Substitutions in a minibinder for an archaeal sulfur carrier protein

The target is the molybdopterin synthase sulfur carrier subunit from Archaea.

Target sequence: MDFQVHCESAVSGPDRSERRAIIVRVLFFGPLAESLGERQVEIPLEFGTTIAQLIERLGLDDFVSGGLRVAIDGNLVNEFDSAIKDSSELAFLPPVSGG

Starting binder: SPARFYIRFFARLFKKDPEVFEAAVKAIGSGTDEEAIKELPAEVAKLIVDEFEAVLESDPNLEASFQSSNSKYEKRQYSFYKSLKKLLQ

Co-folded model of the target and the binder:
Amino acid sequence: MDFQVHCESAVSGPDRSERRAIIVRVLFFGPLAESLGERQVEIPLEFGTTIAQLIERLGLDDFVSGGLRVAIDGNLVNEFDSAIKDSSELAFLPPVSGG
Amino acid sequence: SPARFYIRFFARLFKKDPEVFEAAVKAIGSGTDEEAIKELPAEVAKLIVDEFEAVLESDPNLEASFQSSNSKYEKRQYSFYKSLKKLLQ
């Protein structure tokens, strides 16, 4: 790879290419995985994308309101307005029974 | 479904050209801005349209899904695509 971290045609204003996008692994479980035909995917996102924005973009707002749960790196989250970190793993988990 | 489209379209775009991916994400995220669309080079707009259409062809239910969608984000995606396609004609 490059150079003091860069180029491919890029200049050494260095690591800017890594900051343009983050890559996030998203896991789908249960009926959601079956409906989508995907159990996990790697998704590029713009730096600064929030969990709420990702939920909206994936069309999952109503599912989350209906009890679908979100976890990052194995930890359930209750706040969706924070930025997703590069290389995070987000899981969309089915609601608990009786929920 | 919105998730299937989003995952396929942006992943394809990113793999083809990360700069085009960023332009598309920015334009869709800020709403469909006709001035921003007109500023895109024709080859960038064509790549976006071609990848959008490739995903639609891979799943024929997706375009109908856009037409019946209540999602503001999905409406912005489809509107962006239609505007670019019109511009390229």
């Amino acid at each position: 790879m490059d150079f003091q971290v860069h180029c491919e045609s890029a200049v050494s204003g260095p690591d800017r290419s890594e900051r343009r996008a983050i890559i996030v692994r998203v896991l789908f479980f249960g009926p959601l995985a079956e409906s989508l035909g995907e159990r996990q995917v790697e998704i590029p996102l713009e730096f600064g994308t929030t969990i709420a924005q990702l939920i909206e973009r994936l069309g999952l707002d109503d599912f989350v309101s209906g009890g679908l749960r979100v976890a990052i790196d194995g930890n359930l989250v209750n706040e969706f307005d924070s930025a997703i970190k590069d290389s995070s793993e987000l899981a969309f988990l089915p609601p608990v029974s009786g929920g | 479904s919105p998730a299937r489209f989003y995952i396929r379209f942006f992943a394809r775009l990113f793999k083809k050209d990360p700069e085009v991916f960023e332009a598309a994400v920015k334009a869709i995220g800020s709403g469909t801005d006709e001035e921003a669309i007109k500023e895109l080079p024709a080859e960038v707009a064509k790549l976006i349209v071609d990848e959008f259409e490739a995903v639609l062809e891979s799943d024929p239910n997706l375009e109908a899904s856009f037409q019946s969608s209540n999602s503001k984000y999905e409406k912005r995606q489809y509107s962006f695509y239609k505007s670019l396609k019109k511009l390229l004609q």

All structures and binding changes here came from a computational model that judged predicted interfaces, and none was measured.

The first mutant combined P2L, E22D and G29E. The binder's loop residue P2 had rested on target G59, while in helix 2, E22 had formed a salt bridge with target R20 and G29 had no regular partner. With these substitutions in place, predicted binding was stronger than for the starting design, and the mutant became the current lead. E29 formed a salt bridge with target R57, plausibly outweighing several costs. L2 left the target, D22 only grazed target E46, and binder K26 sat near the like-charged target R19. Binder A3 also lost a backbone hydrogen bond to target L58, and binder Y6 came off target L45.

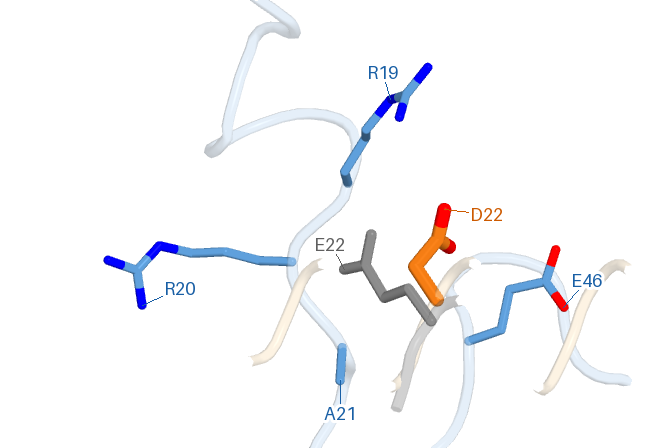
E22D near target R19, R20 and E46, with the old side chain gray, the new one orange and target residues blue. Each close-up shows one of several predicted models, with close polar atoms joined by dashes; the text goes by what most predictions agree on, which may be fewer bonds.

Next came A3G, R4G and K72D. In binder helix 1, A3 had leaned on target L58, and R4 had lain against target L36 and hydrogen-bonded to its backbone. K72, in helix 6, had brushed target E56. Per the model, the trio probably impaired recognition severely. The glycines kept only glancing contacts, and D72 had no steady ones. Glycine removes packing surface and tends to loosen helices, so both effects may have contributed.

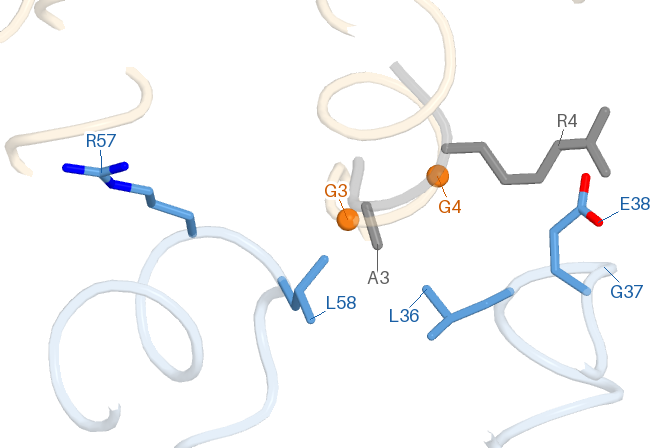
A3G and R4G beside target L36, R57 and L58.

R4L alone replaced the arginine that had held target L36. The bottom line was poorer predicted binding. Leucine settled against target E38 instead. Its side chain cannot donate a hydrogen bond, which suggests that arginine's polar tip mattered here.

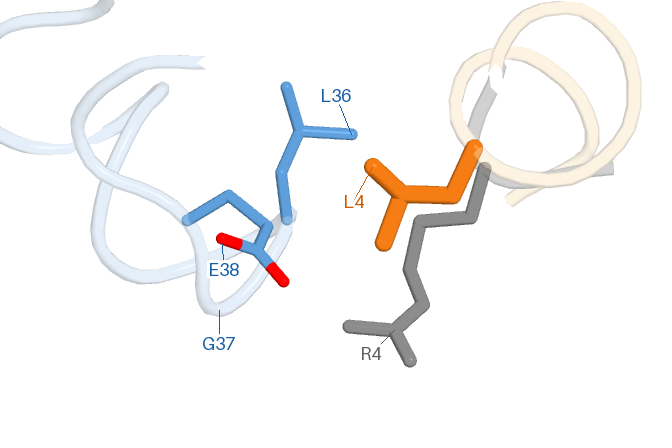
R4L beside target L36, G37 and E38.

Another mutant carried I7Q, F14Q and S71E. In binder helix 1, I7 had nestled among target V41, I43 and L58, and F14 had covered target A21, I23 and P44. The loop residue S71 had skimmed target E56. With these in place, predicted binding was far weaker than for the current lead. The model could not place the binder reliably. Polar glutamines likely suited the greasy patches poorly, and E71 may have repelled target E56.

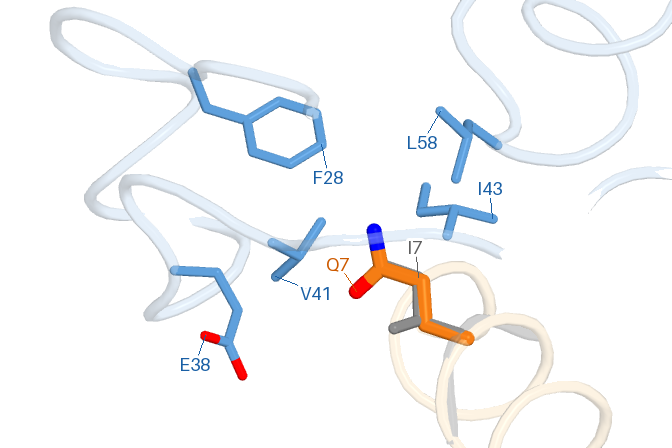
I7Q, overlaid on the earlier pose, among target V41, I43 and L58.

Y6F was paired with E19K. The binder's Y6 had hydrogen-bonded to target R57 and pressed against R57 and L58, while E19 in helix 2 had no lasting contact. According to the model, the pair probably damaged recognition badly. No dependable pose emerged. Losing the tyrosine hydroxyl was a plausible cause, but this mutant could not separate that from the charge reversal.

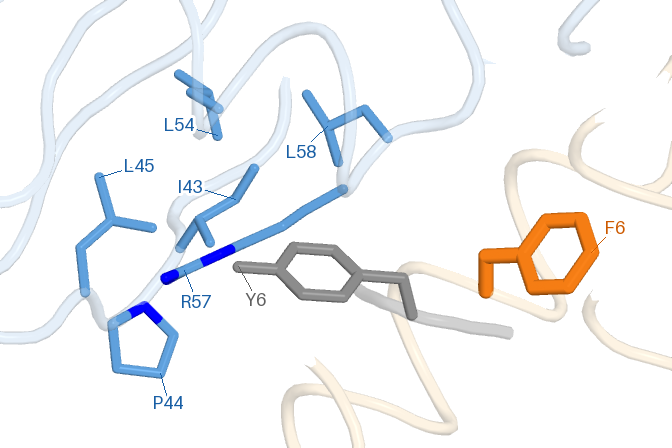
Y6F near target I43, R57 and L58.

R4E, F21M and Y73H came together. Binder R4 had gripped target L36, F21 in helix 2 had lain across target A21, P44 and L45, and Y73 in helix 6 had rested on target E56 and R57. The predicted result was much poorer binding, with no settled pose. Glutamate cannot donate arginine's hydrogen bond, and two broad rings had given way to smaller side chains, so several causes were possible.

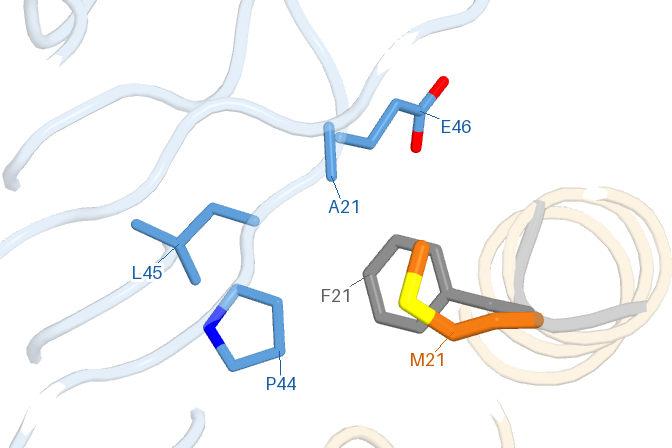
F21M, overlaid on the earlier pose, beside target A21, P44 and L45.

The next mutant joined S1T with Y6F and I7Q. The binder's S1 had lightly touched target L36 and L58, Y6 had bonded to target R57, and I7 had sat in the neighboring hydrophobic patch. With all three in place, computed binding fell far below the current lead's. The binder's position was uncertain, perhaps because helix 1 had given up a hydrogen-bond donor and a nonpolar anchor at once.

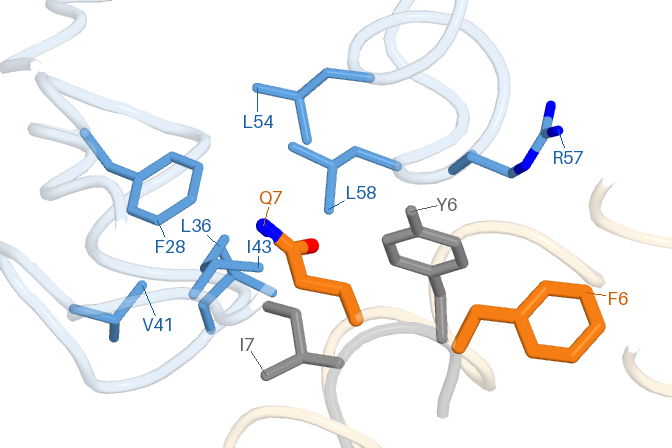
I7Q and Y6F among target V41, I43, R57 and L58.

A11Y and S71F put aromatic rings where the binder's small A11 and S71 had just reached target P44 and E56, respectively. Per the model, they probably disrupted recognition heavily. No convincing complex formed, and one or both sites may have lacked room for a ring.

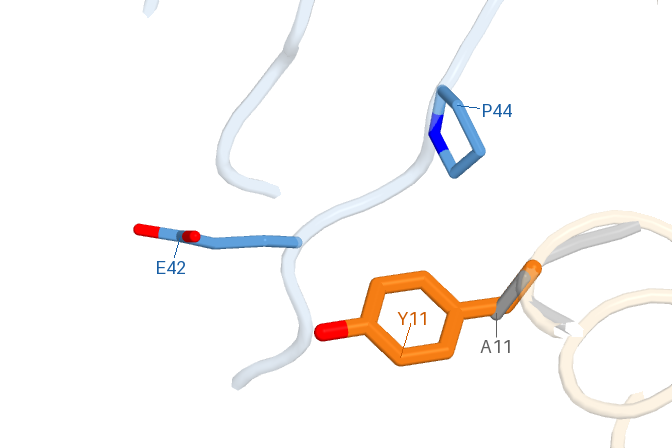
A11Y, overlaid on the earlier pose, beside target E42 and P44.

F14I, E19Y and K26Y followed. Binder F14 had covered target A21, I23 and P44, E19 had no regular partner, and K26 had sat near the positive target R19. The verdict was much poorer predicted binding, without a trustworthy pose. Isoleucine may have been too short to replace the ring, though either tyrosine could also have been responsible.

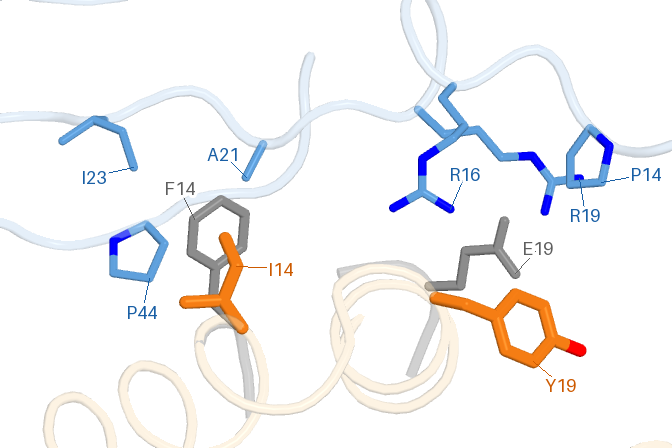
F14I and E19Y, overlaid on the earlier pose, near target R19, A21, I23 and P44.

E19Y was then combined with Y73H, changing the binder's unengaged glutamate and the tyrosine lying on target E56 and R57. With this pair in place, modelled binding was far weaker than for the current lead. Yet Y19 gained contact with target R20, and H73 kept the tyrosine's partners. The contacts did not explain the drop.

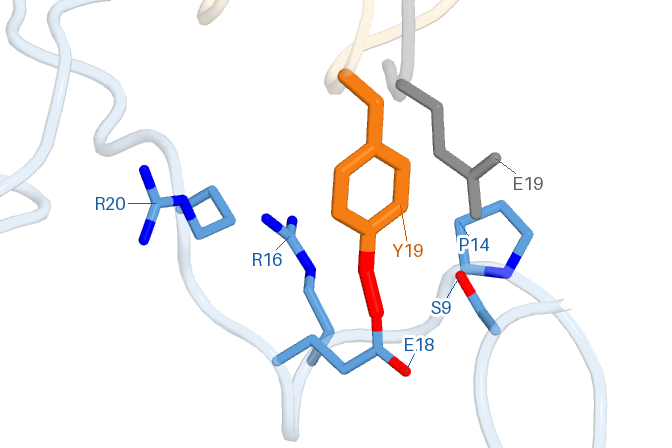
E19Y near target R16, E18 and R20.

P18L changed a proline in binder helix 2 that had made no consistent target contact. In the model, it probably impaired recognition severely, and the pose became unreliable. No direct contact accounted for this. Proline's rigid backbone may have helped position the helix.

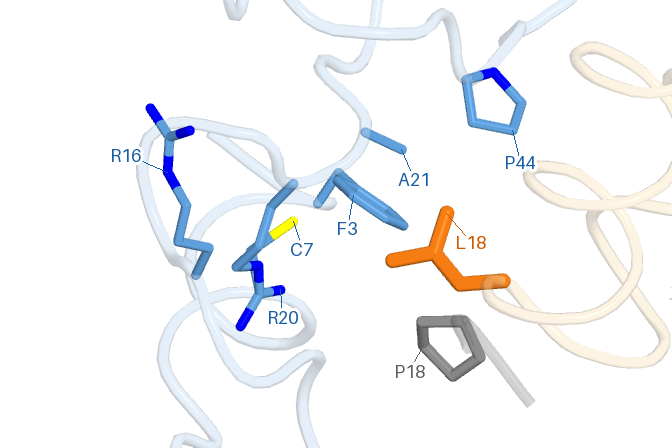
P18L near target R16, R20, A21 and P44.

S71N altered the binder loop serine that had skimmed target E56. The bottom line was improved predicted binding, and this became the current lead. Asparagine hydrogen-bonded to the backbone of target E56. It probably supplied the needed reach without the charge of glutamate or the bulk of phenylalanine, both tried here in mutants that fared badly.

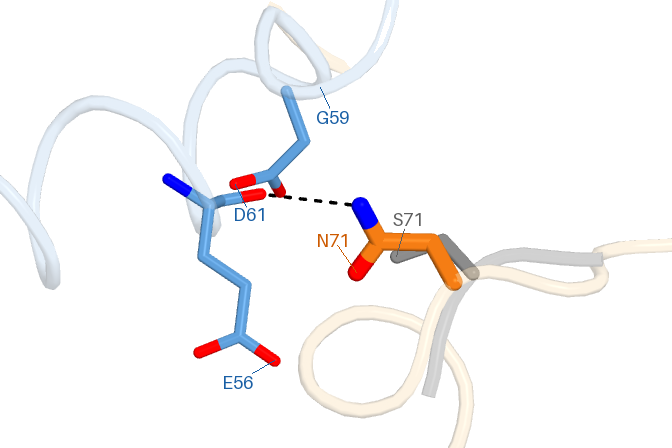
S71N beside target E56, G59 and D61.

Y6W, F14Y and V25S came next. Binder Y6 had bonded to target R57, F14 had covered the patch around target I23, and V25 in helix 2 had leaned on target E46. With these in place, predicted binding was weaker than for the current lead. Y14 and S25 kept the old partners, while W6 contacted target I43, R57 and L58 and hydrogen-bonded to the R57 backbone. However, binder I7 lost touch with target V41 and L58, possibly displaced by the larger tryptophan.

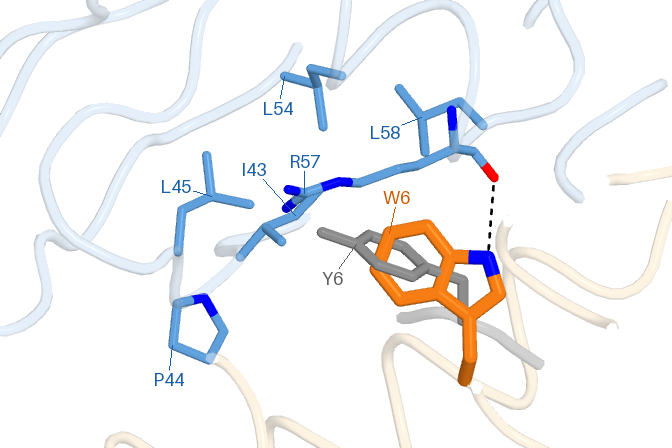
Y6W among target I43, R57 and L58.

Another mutant held V25I, E29A and R76I. Binder V25 had touched target E46, E29 had bridged to target R57 despite the nearby negative E46, and R76 in helix 6 had no steady partner. Per the model, the set probably weakened recognition greatly. It yielded no credible pose. Removal of the salt bridge was a likely contributor, although it was not tested alone.

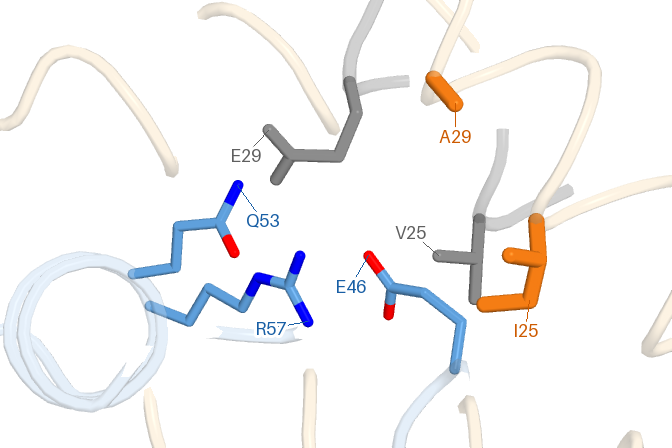
E29A and V25I, overlaid on the earlier pose, near target E46, Q53 and R57.

Y6F by itself removed only the hydroxyl from the binder tyrosine that had bonded to target R57. The outcome was far poorer predicted binding, with no reliable placement. This change could therefore have been enough to sink both earlier mutants containing it. A hydrogen-bond donor seemed important here, since the tryptophan mutant had kept both a bond to R57 and a defined pose.

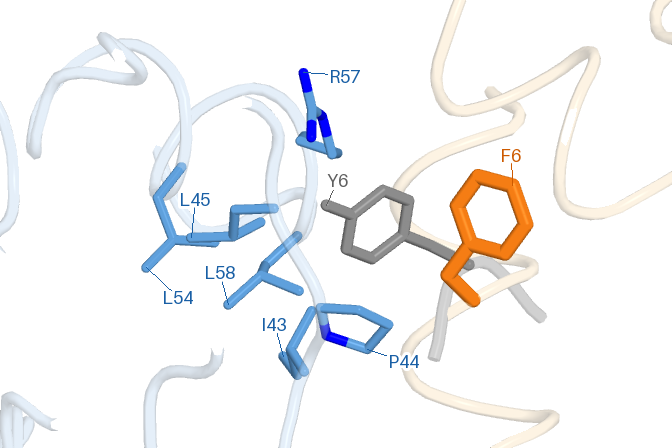
Y6F beside target L54, R57 and L58.

D22V was paired with S79R. Binder D22 had grazed target E46, and S79 in helix 6 had no lasting contact. With both in place, predicted binding was stronger, making this the current lead. V22 packed against target R20, while R79 found no steady partner. Moving an acid away from target E46 and adding nonpolar contact may have helped, though an indirect effect of R79 remained possible.

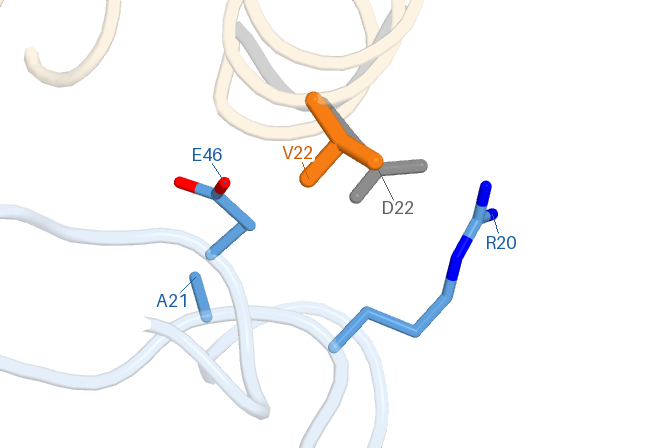
D22V near target R20, A21 and E46.

V25S was tried alone, replacing the binder valine that had leaned on target E46. Per the model, it probably enhanced recognition, and it was kept. Serine stayed against target E46 and hydrogen-bonded to it. Binder K26 now touched E46 too, and binder E29 gained packing and a hydrogen bond with target Q53. A small hydroxyl-bearing side chain apparently suited this acidic neighbor. Its earlier setback may have come from the accompanying Y6W and F14Y, or from the different background.

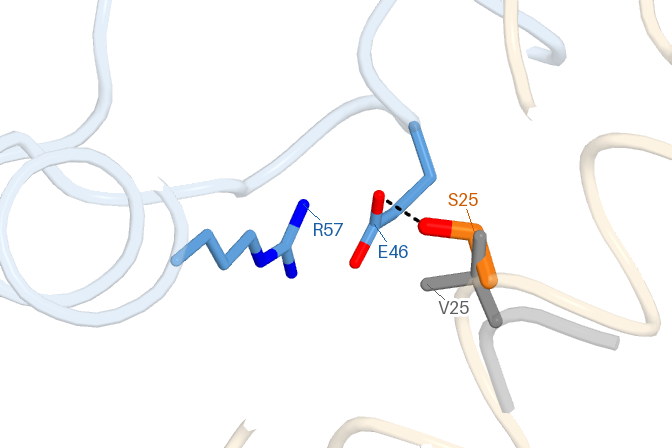
V25S near target E46 and R57.

That mutant was the best overall, carrying P2L, E22V, V25S, G29E, S71N and S79R. It had a confidently modelled interface and far better predicted binding than the starting design.

Final binder: SLARFYIRFFARLFKKDPEVFVAASKAIESGTDEEAIKELPAEVAKLIVDEFEAVLESDPNLEASFQSSNNKYEKRQYRFYKSLKKLLQ

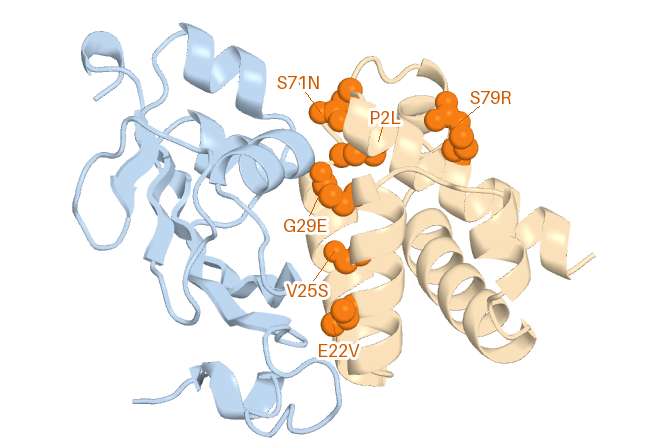
The final complex, with the target pale blue, the binder pale orange and side chains that differ from the start as orange spheres.

The predictions favored a hydrophobic center: binder I7 on target V41, I43 and L58, F14 on target A21, I23 and P44, and F21 on target A21, P44 and L45. These binder positions were changed only in combination, so their individual requirements remained inferences. Around them, the model favored well-placed hydrogen-bond donors, with binder R4 reaching the target L36 backbone, Y6 reaching target R57, S25 reaching target E46, and N71 reaching the target E56 backbone. The best design also had an acid at binder position 29 for target R57 and Q53, a small nonpolar V22 against target R20 and A21, an aromatic Y73 over target E56 and R57, and a basic R76 bridging to target E56.

The predictions argued most clearly against removing the Y6 hydroxyl or putting leucine in place of R4 or P18. On less direct evidence, they also disfavored glycines early in helix 1, polar residues in the hydrophobic center, bulky rings at binder positions 11 and 71, and giving up the E29 salt bridge.